The starting design is a 79-residue minibinder against a DUF1579 domain-containing protein from Alphaproteobacteria. Every structure and binding outcome described here is computed rather than measured.

Target sequence: MTRQQAMARLQWMHGVWSGPASGTNPDRSRYAITQTERIGPMLGGDILVVEGRGYRDDGSTGFNAFAAISFNEDSQTYEMRAYAMGNAGTFPLTVNDHGYVWQIPAGPGYVTYTSTFDGRTFREVGVFSMQGIPPQQMFEMNLTRRGDTDWPGAGAVQP

Starting design: MHFGELSPEEQVEFFLSIVEEFIRNSFEDLERIRENGEDGSKETYERKVKEYAERLKQAVSSFVKYVKKNPEKFSFLFQ

This is the structural model for those sequences.
């Protein structure tokens, strides 16, 4: 698969999105926010940029992240390079016909994020897993597309 | 929300909270099994006690190993 073909499989992600998100804090209290995502191509489509922002009821933000998704032709694997809260990492991404799955280390275990798109809703569910403990859903979001991405397209600056 | 965004103190709190929930759910399941009292339920109860104890041991051992691999982050636990 070429880089262009691989990145085309993620075309559905392009746009600005918003909707409810919720999860579990470390003290087991629940939180609910309005999540937004701004997603679009850069570098002529070689990467897909994802900017996420979470809004609390009072309008403040606190769940902000940036990521770039790319495809390595040599290894035939997708990668997500993510930055949030002063931390950065590179994580494998498994793409399928209806979404993708990615996973991050989380202390003694990991969180598996499963993202799906059913033609209307961009849904992501985060599940914490570790040896001994049953899987624990700790995050969920359900987003609806609000429009096209509002940054300049992937075109080059002219000489 | 990503687990890597948690401070070491928050990571300990998170781990303790999921262990507490696991223990609570295990006791509720064991009580349900005991209350049903059907043929073979005593054997099921004893098997589940062993299973839940082993799973708890695995979880605690995994967290302890993680703390030991990151001693600088978790120095507050040893003071």
């Amino acid at each position: 698969m070429t880089r262009q073909q691989a990145m085309a499989r993620l075309q559905w992600m392009h746009g600005v999105w918003s909707g409810p998100a919720s999860g579990t804090n470390p003290d087991r209290s629940r939180y609910a926010i309005t999540q937004t995502e701004r997603i679009g191509p850069m570098l002529g489509g070689d990467i897909l940029v994802v900017e996420g922002r979470g809004y609390r009821d009072d309008g403040s933000t606190g769940f902000n992240a940036f990521a770039a998704i790319s495809f390595n032709e040599d290894s035939q694997t997708y990668e997500m390079r993510a930055y949030a809260m002063g931390n950065a990492g590179t994580f494998p991404l498994t793409v399928n016909d209806h979404g993708y799955v990615w996973q991050i280390p989380a202390g003694p275990g990991y969180v598996t994020y499963t993202s799906t798109f059913d033609g209307r809703t961009f849904r992501e569910v985060g599940v914490f897993s570790m040896q001994g403990i049953p899987p624990q859903q700790m995050f969920e979001m359900n987003l609806t597309r609000r429009g096209d991405t509002d940054w300049p397209g992937a075109g080059a600056v002219q000489p | 929300m990503h687990f890597g965004e948690l401070s070491p103190e928050e990571q300990v709190e998170f781990f303790l909270s999921i262990v507490e929930e696991f223990i609570r759910n295990s006791f509720e399941d064991l009580e349900r099994i005991r209350e049903n009292g059907e043929d073979g339920s005593k054997e099921t109860y004893e098997r589940k006690v062993k299973e839940y104890a082993e799973r708890l041991k695995q979880a605690v051992s995994s967290f302890v190993k993680y703390v030991k691999k990151n001693p600088e982050k978790f120095s507050f636990l040893f003071q």

The binder lays an N-terminal loop and two helices across the target's strands and loops. In its first helix, Phe14 and Ile18 cover target Phe128, while Glu21 forms a salt bridge with target Arg28. In its second, Arg55 and Ala59 meet target Gly132 and Ile133, and Phe63 and Tyr66 rest on target Pro108.

## Mutant 1: L6A, R55Y

The predicted effect of L6A and R55Y on binding, judged against the starting design, is a large reduction. Binder Leu6 and Arg55 originally touch target Pro26 and Gly132, respectively. The mutant cannot be placed reliably, so contacts cannot explain the loss.

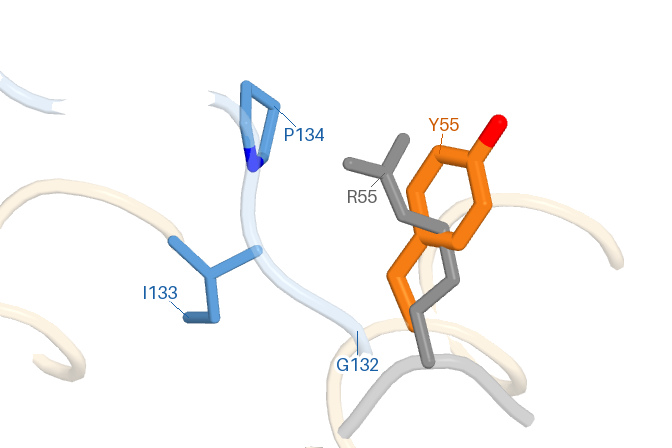
R55Y beside target Gly132, Ile133 and Pro134, with the old side chain gray, the new one orange and target residues blue. In every panel, a dashed line is a polar contact in that particular model; the text goes by what most predictions agree on, which may be fewer bonds.

## Mutant 2: E5R, E21L, A59V

When introduced into this binder, E5R, E21L and A59V are predicted to impair binding severely. Binder Arg5 reaches target Asn87, but Leu21 cannot keep the salt bridge, and Val59 meets target Met130 and Gly132 instead of Ile133. Lost charge pairing or added bulk could be responsible.

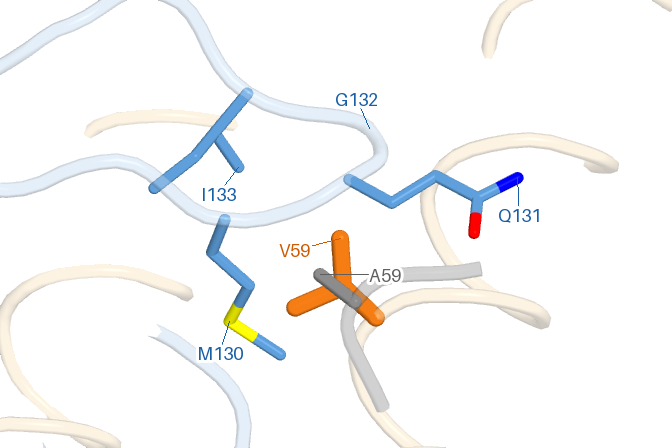
A59V beside target Met130 through Ile133.

## Mutant 3: M1I, G4W, S62A

The M1I, G4W, S62A variant is predicted to be a stronger binder than the starting design, and becomes the running best. Binder residue 1 loses its contacts with target Phe63 and Tyr113, Ala62 gives up a hydrogen bond to target Gln131, and Trp4 only grazes target Asn87. Although binder Ile18 gains target Gln136, the contacts do not readily explain the improvement.

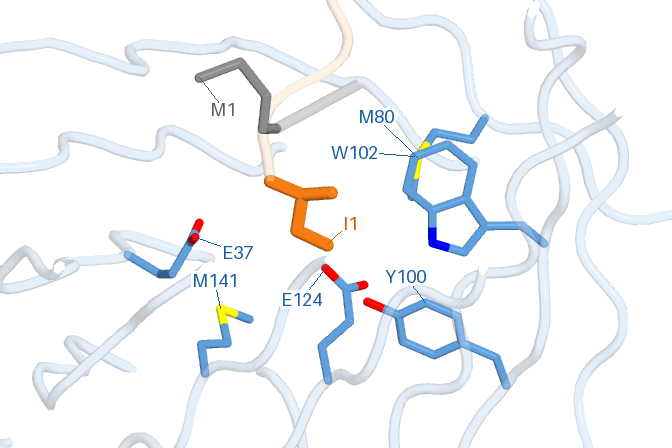
M1I near target Glu37, Met80 and Trp102, with the old binder laid onto the new pose.

## Mutant 4: R55E, F63G

With R55E and F63G, the modelled complex seems far more loosely bound. In the running best, Arg55 donates a hydrogen bond to the backbone of target Gly132, which a charged glutamate cannot do. Binder Gly63 also lacks the ring that covered target Pro108. Either loss may matter.

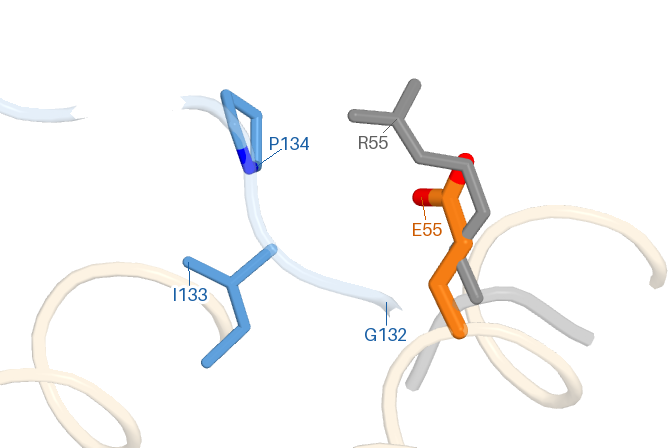
R55E beside target Gly132, Ile133 and Pro134.

## Mutant 5: H2N, W4Y

Introduced into the running best, H2N and W4Y produce no net change in predicted binding and are not kept. Binder Asn2 loses histidine's contact with target Phe63, while Tyr4, like tryptophan, only brushes target Asn87.

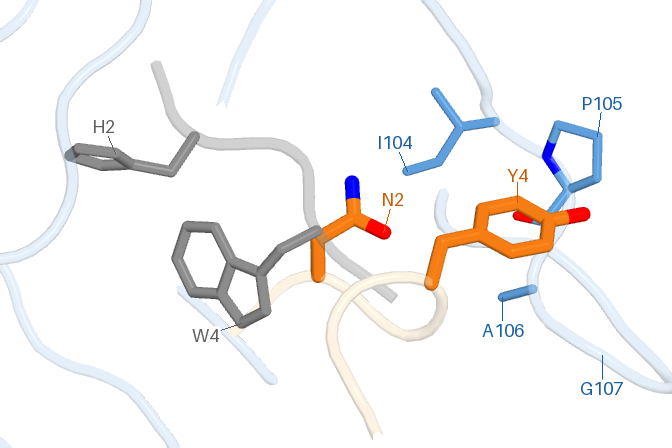
W4Y and H2N near target Ile104 through Gly107, with the old binder laid onto the new pose.

## Mutant 6: S17G, V19S

The predicted effect of S17G and V19S on binding is an improvement, and both edits are carried forward. In the first helix, Gly17 gives up serine's hydrogen bond to the backbone of target Pro26 and most of its contact with Arg28. Binder Ser19 skims target Ile133, whereas valine had no consistent partner. Glycine may leave more room for the target's arginine, but no new contact clearly accounts for the gain.

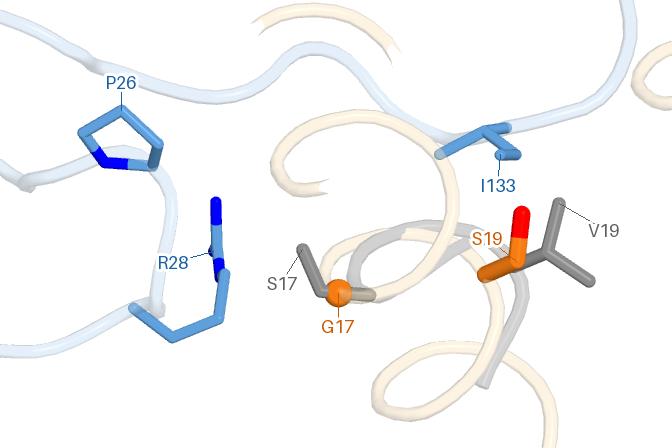
S17G and V19S with target Pro26, Arg28 and Ile133.

## Mutant 7: I1N, E13I, F14M

When introduced into this binder, I1N, E13I and F14M impair predicted binding. Binder Asn1 gains target Phe63 and Phe139, and Ile13 removes a negative charge near target Asp27, but Met14 loses phenylalanine's contact with target Met138. Relieving a repulsion is apparently not enough here, and the source of the loss is unclear.

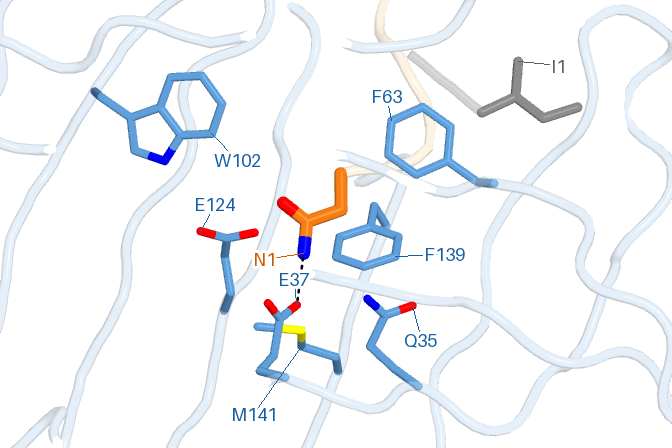
I1N near target Phe63, Trp102 and Phe139, with the old binder laid onto the new pose.

## Mutant 8: F3D, R55F, Y66A

The F3D, R55F, Y66A variant is predicted to be a far weaker binder than the running best. No dependable placement emerges. The edits remove aromatic rings that covered the target's Ala106 to Pro108 loop, along with the hydrogen-bond donor to Gly132, plausibly loosening separate patches at once.

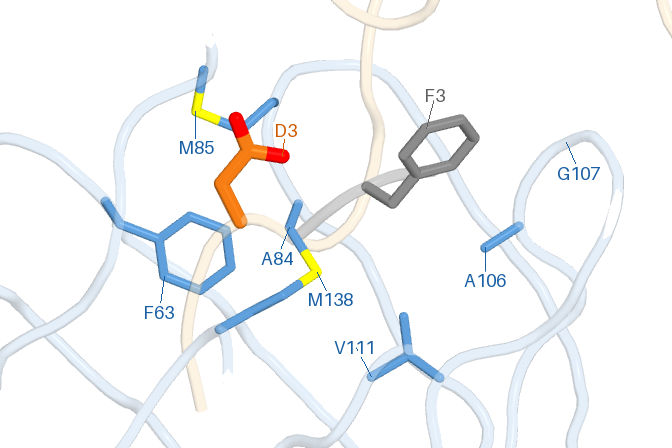
F3D near target Ala106 and Gly107, with the mutant laid onto the earlier design's pose.

## Mutant 9: H2N, F3Y, F14N

With H2N, F3Y and F14N, the modelled complex seems about as tightly bound, and the running best stands. Binder Asn14 trades packing against target Phe128 and Met138 for a hydrogen bond to Arg28. Binder Tyr3 now reaches target Phe128, and Asn2 hydrogen-bonds to target Tyr113. These gains may offset the missing ring.

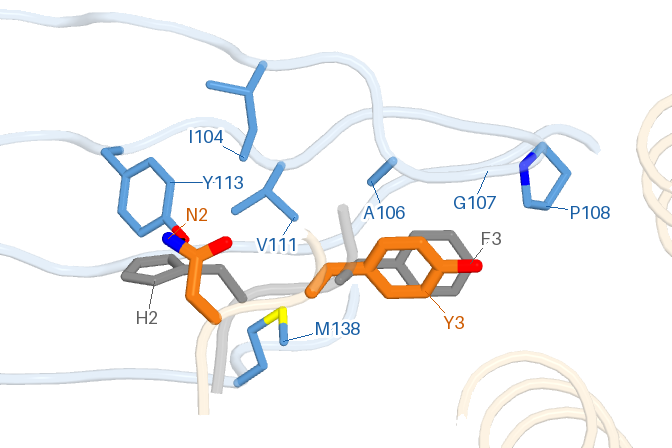
F3Y and H2N near target Ala106, Gly107 and Tyr113.

## Mutant 10: F3Y, R55W

Introduced into the running best, F3Y and R55W produce a loss in predicted binding. Binder Tyr3 moves from target Ala106 and Gly107 to the strands around Ala82 and Phe91. Binder Trp55 still touches target Gly132 but lacks arginine's hydrogen bond, suggesting that bulk is a poor substitute for it.

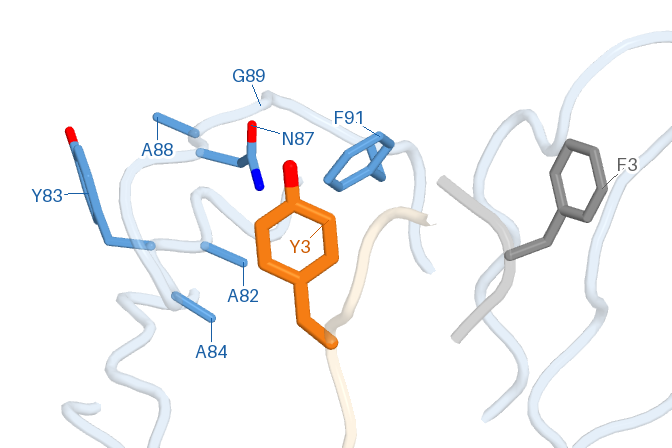
F3Y near target Ala82, Ala88 and Phe91, with the old binder laid onto the new pose.

## Mutant 11: R55S, A59I

The predicted effect of R55S and A59I on binding, judged against the running best, is a large reduction. The short binder Ser55 loses the hydrogen bond to target Gly132, while Ile59 presses on that glycine as well as target Ile133. As in the A59V mutant, binder Phe22 leaves target Pro134, so a branched residue 59 may wedge the surfaces apart.

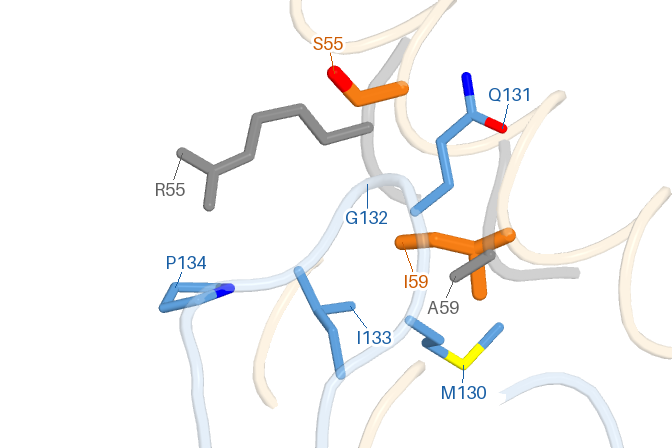
A59I and R55S beside target Met130 through Pro134.

## Mutant 12: F3L, W4T, I18M

When introduced into this binder, F3L, W4T and I18M are predicted to impair binding. Binder Leu3 shifts to target Ala82, Ala84 and Ile104, and Thr4 loses the packing against target Asn87 that tryptophan makes in the running best. Binder Met18 exchanges target Arg28 and Gln136 for Met130. The smaller loop residues may cover the target less well, though no edit is isolated.

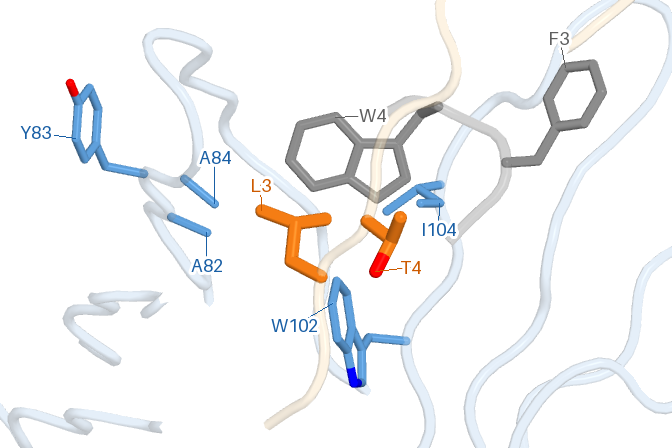
F3L and W4T near target Ala82, Ala84 and Ile104, with the old binder laid onto the new pose.

## Mutant 13: F14L, F63M

The F14L, F63M variant is essentially no different from the running best in predicted binding and is set aside. Binder Leu14 keeps target Phe128 and Met138, though not Pro26, and Met63 still covers target Pro108. Neither position appears to require a ring.

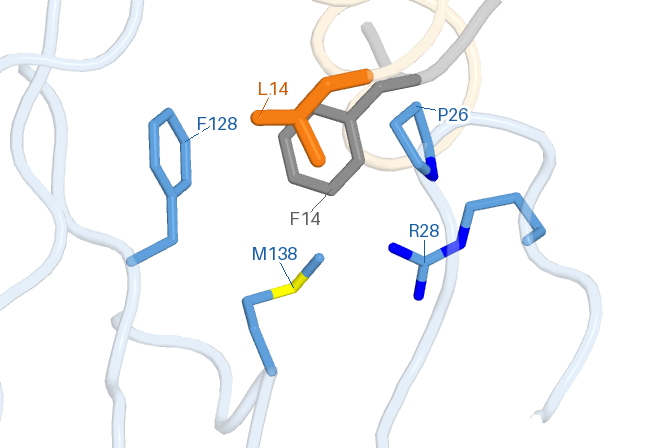
F14L with target Pro26, Arg28, Phe128 and Met138.

## Mutant 14: F3Y, I18L

With F3Y and I18L, the modelled complex seems about as tightly bound, and neither edit is kept. Binder Leu18 retains target Phe128, Ile133 and Gln136. Binder Tyr3 moves much as in mutant 10, adding a hydrogen bond to the backbone of target Ala88. That this move is tolerated points toward R55W as the earlier liability, without proving it.

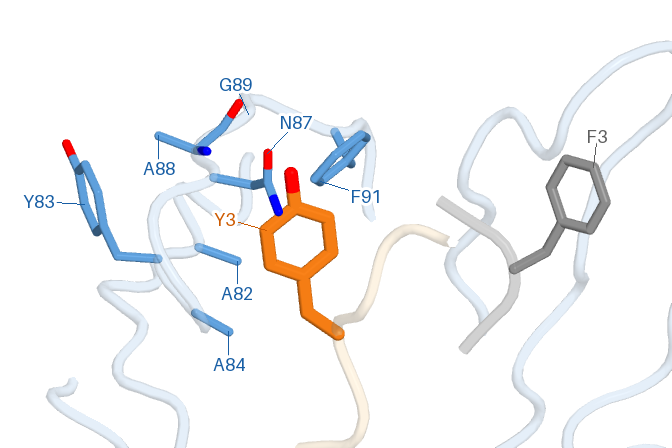
F3Y near target Ala84, Ala88 and Phe91, with the old binder laid onto the new pose.

## Mutant 15: E13K, R55M, A59E

Introduced into the running best, E13K, R55M and A59E produce a large loss in predicted binding. Binder Lys13 offers target Asp27 an opposite charge, but Met55 cannot hydrogen-bond to target Gly132. Binder Glu59 also sets a carboxylate against nonpolar target Met130 and Ile133, where shedding water is probably costly.

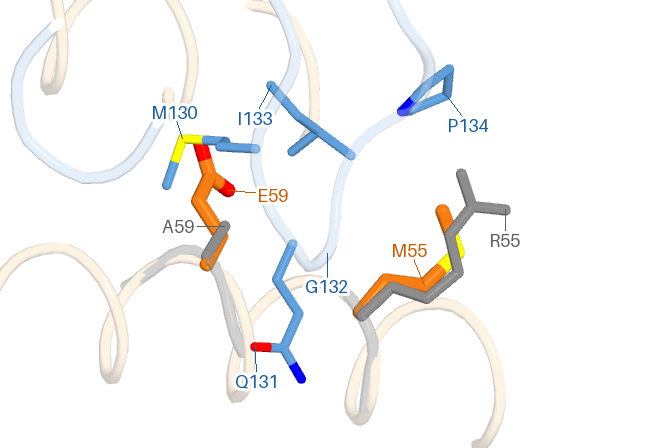
A59E and R55M beside target Met130 through Pro134.

## Mutant 16: I1M, L6W

The predicted effect of I1M and L6W on binding is an improvement, making this mutant the running best. Binder Trp6 extends leucine's contact with target Pro26 to Asn25 and Met138, as a broad ring can. The restored Met1 makes a backbone hydrogen bond to target Tyr31, whereas isoleucine had no stable partner, and the backbones of binder Phe14 and target Pro26 now hydrogen-bond. Either edit may contribute.

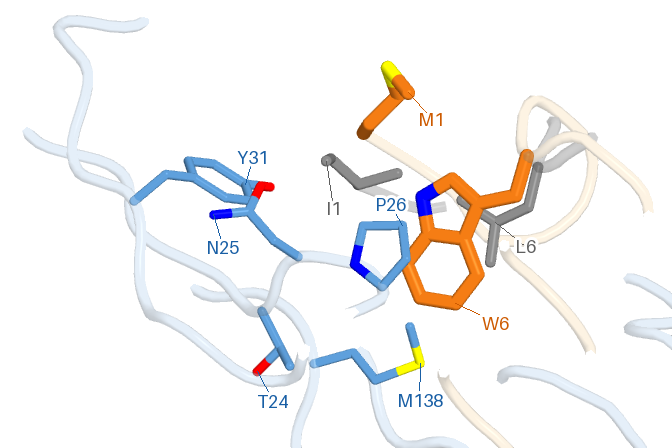
I1M and L6W with target Asn25, Pro26, Tyr31 and Met138.

## Mutant 17: H2G, F3I, E5G

When introduced into this binder, H2G, F3I and E5G have no appreciable effect on predicted binding and are not retained. The glycines give up packing against target Phe63 and Met85 and a hydrogen bond to Tyr113. Binder Ile3 trades target Gly107 for Phe128 and Met138, perhaps compensating.

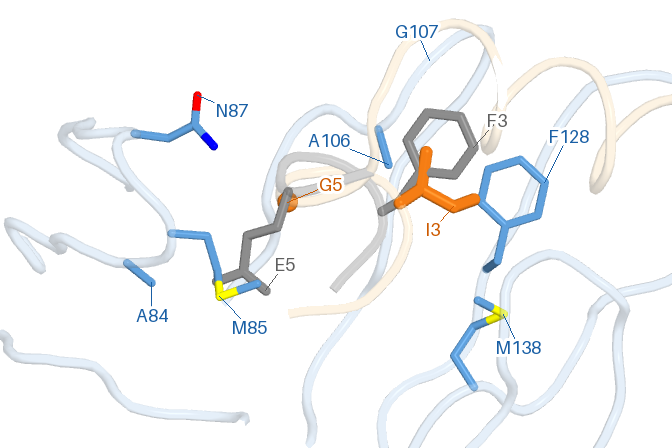
F3I and E5G near target Met85, Ala106, Phe128 and Met138.

## Mutant 18: F3I, F27L

The F3I, F27L variant is about equal in predicted binding to the running best, which stands. Binder Ile3 again finds nonpolar partners in target Ala106, Phe128 and Met138, while binder residue 27 makes no lasting target contact in either form.

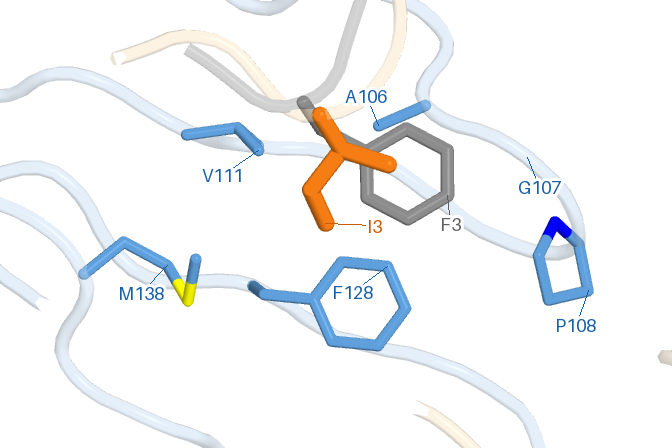
F3I near target Ala106, Phe128 and Met138.

## What the target favors

The overall best is mutant 16, which differs from the start by G4W, L6W, S17G, V19S and S62A and is predicted to bind far better.

Final design: MHFWEWSPEEQVEFFLGISEEFIRNSFEDLERIRENGEDGSKETYERKVKEYAERLKQAVSAFVKYVKKNPEKFSFLFQ

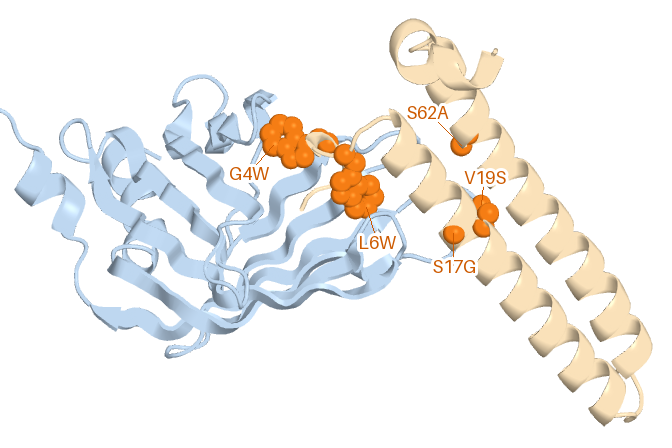
The final complex, with the target pale blue, the binder pale orange and side chains that differ from the start as orange spheres.

The predictions most consistently favor binder Arg55, hydrogen-bonded to the backbone of target Gly132, and a small Ala59 against target Ile133. Every mutant altering either fares worse, although each carries other edits.

They also favor nonpolar cover from binder positions 14 and 18 over target Phe128, and from 63 and 66 over target Pro108. Leucine serves at 14 or 18 and methionine at 63, and even Asn14 is tolerated alongside other edits. In the binder's loop, the favored design has Trp4 against target Asn87, Phe91 and Ile104, and Trp6 spanning target Pro26 and Met138. Binder positions 2 and 5 appear permissive, and position 3 accepts phenylalanine, tyrosine or isoleucine. Small residues at 17, 19 and 62 accompany predicted gains for uncertain reasons.

On the evidence of combined edits, the predictions argue against replacing binder Arg55, enlarging or charging Ala59, breaking the Glu21 salt bridge to target Arg28, or stripping the nonpolar cover from the target's Ala106 to Pro108 loop.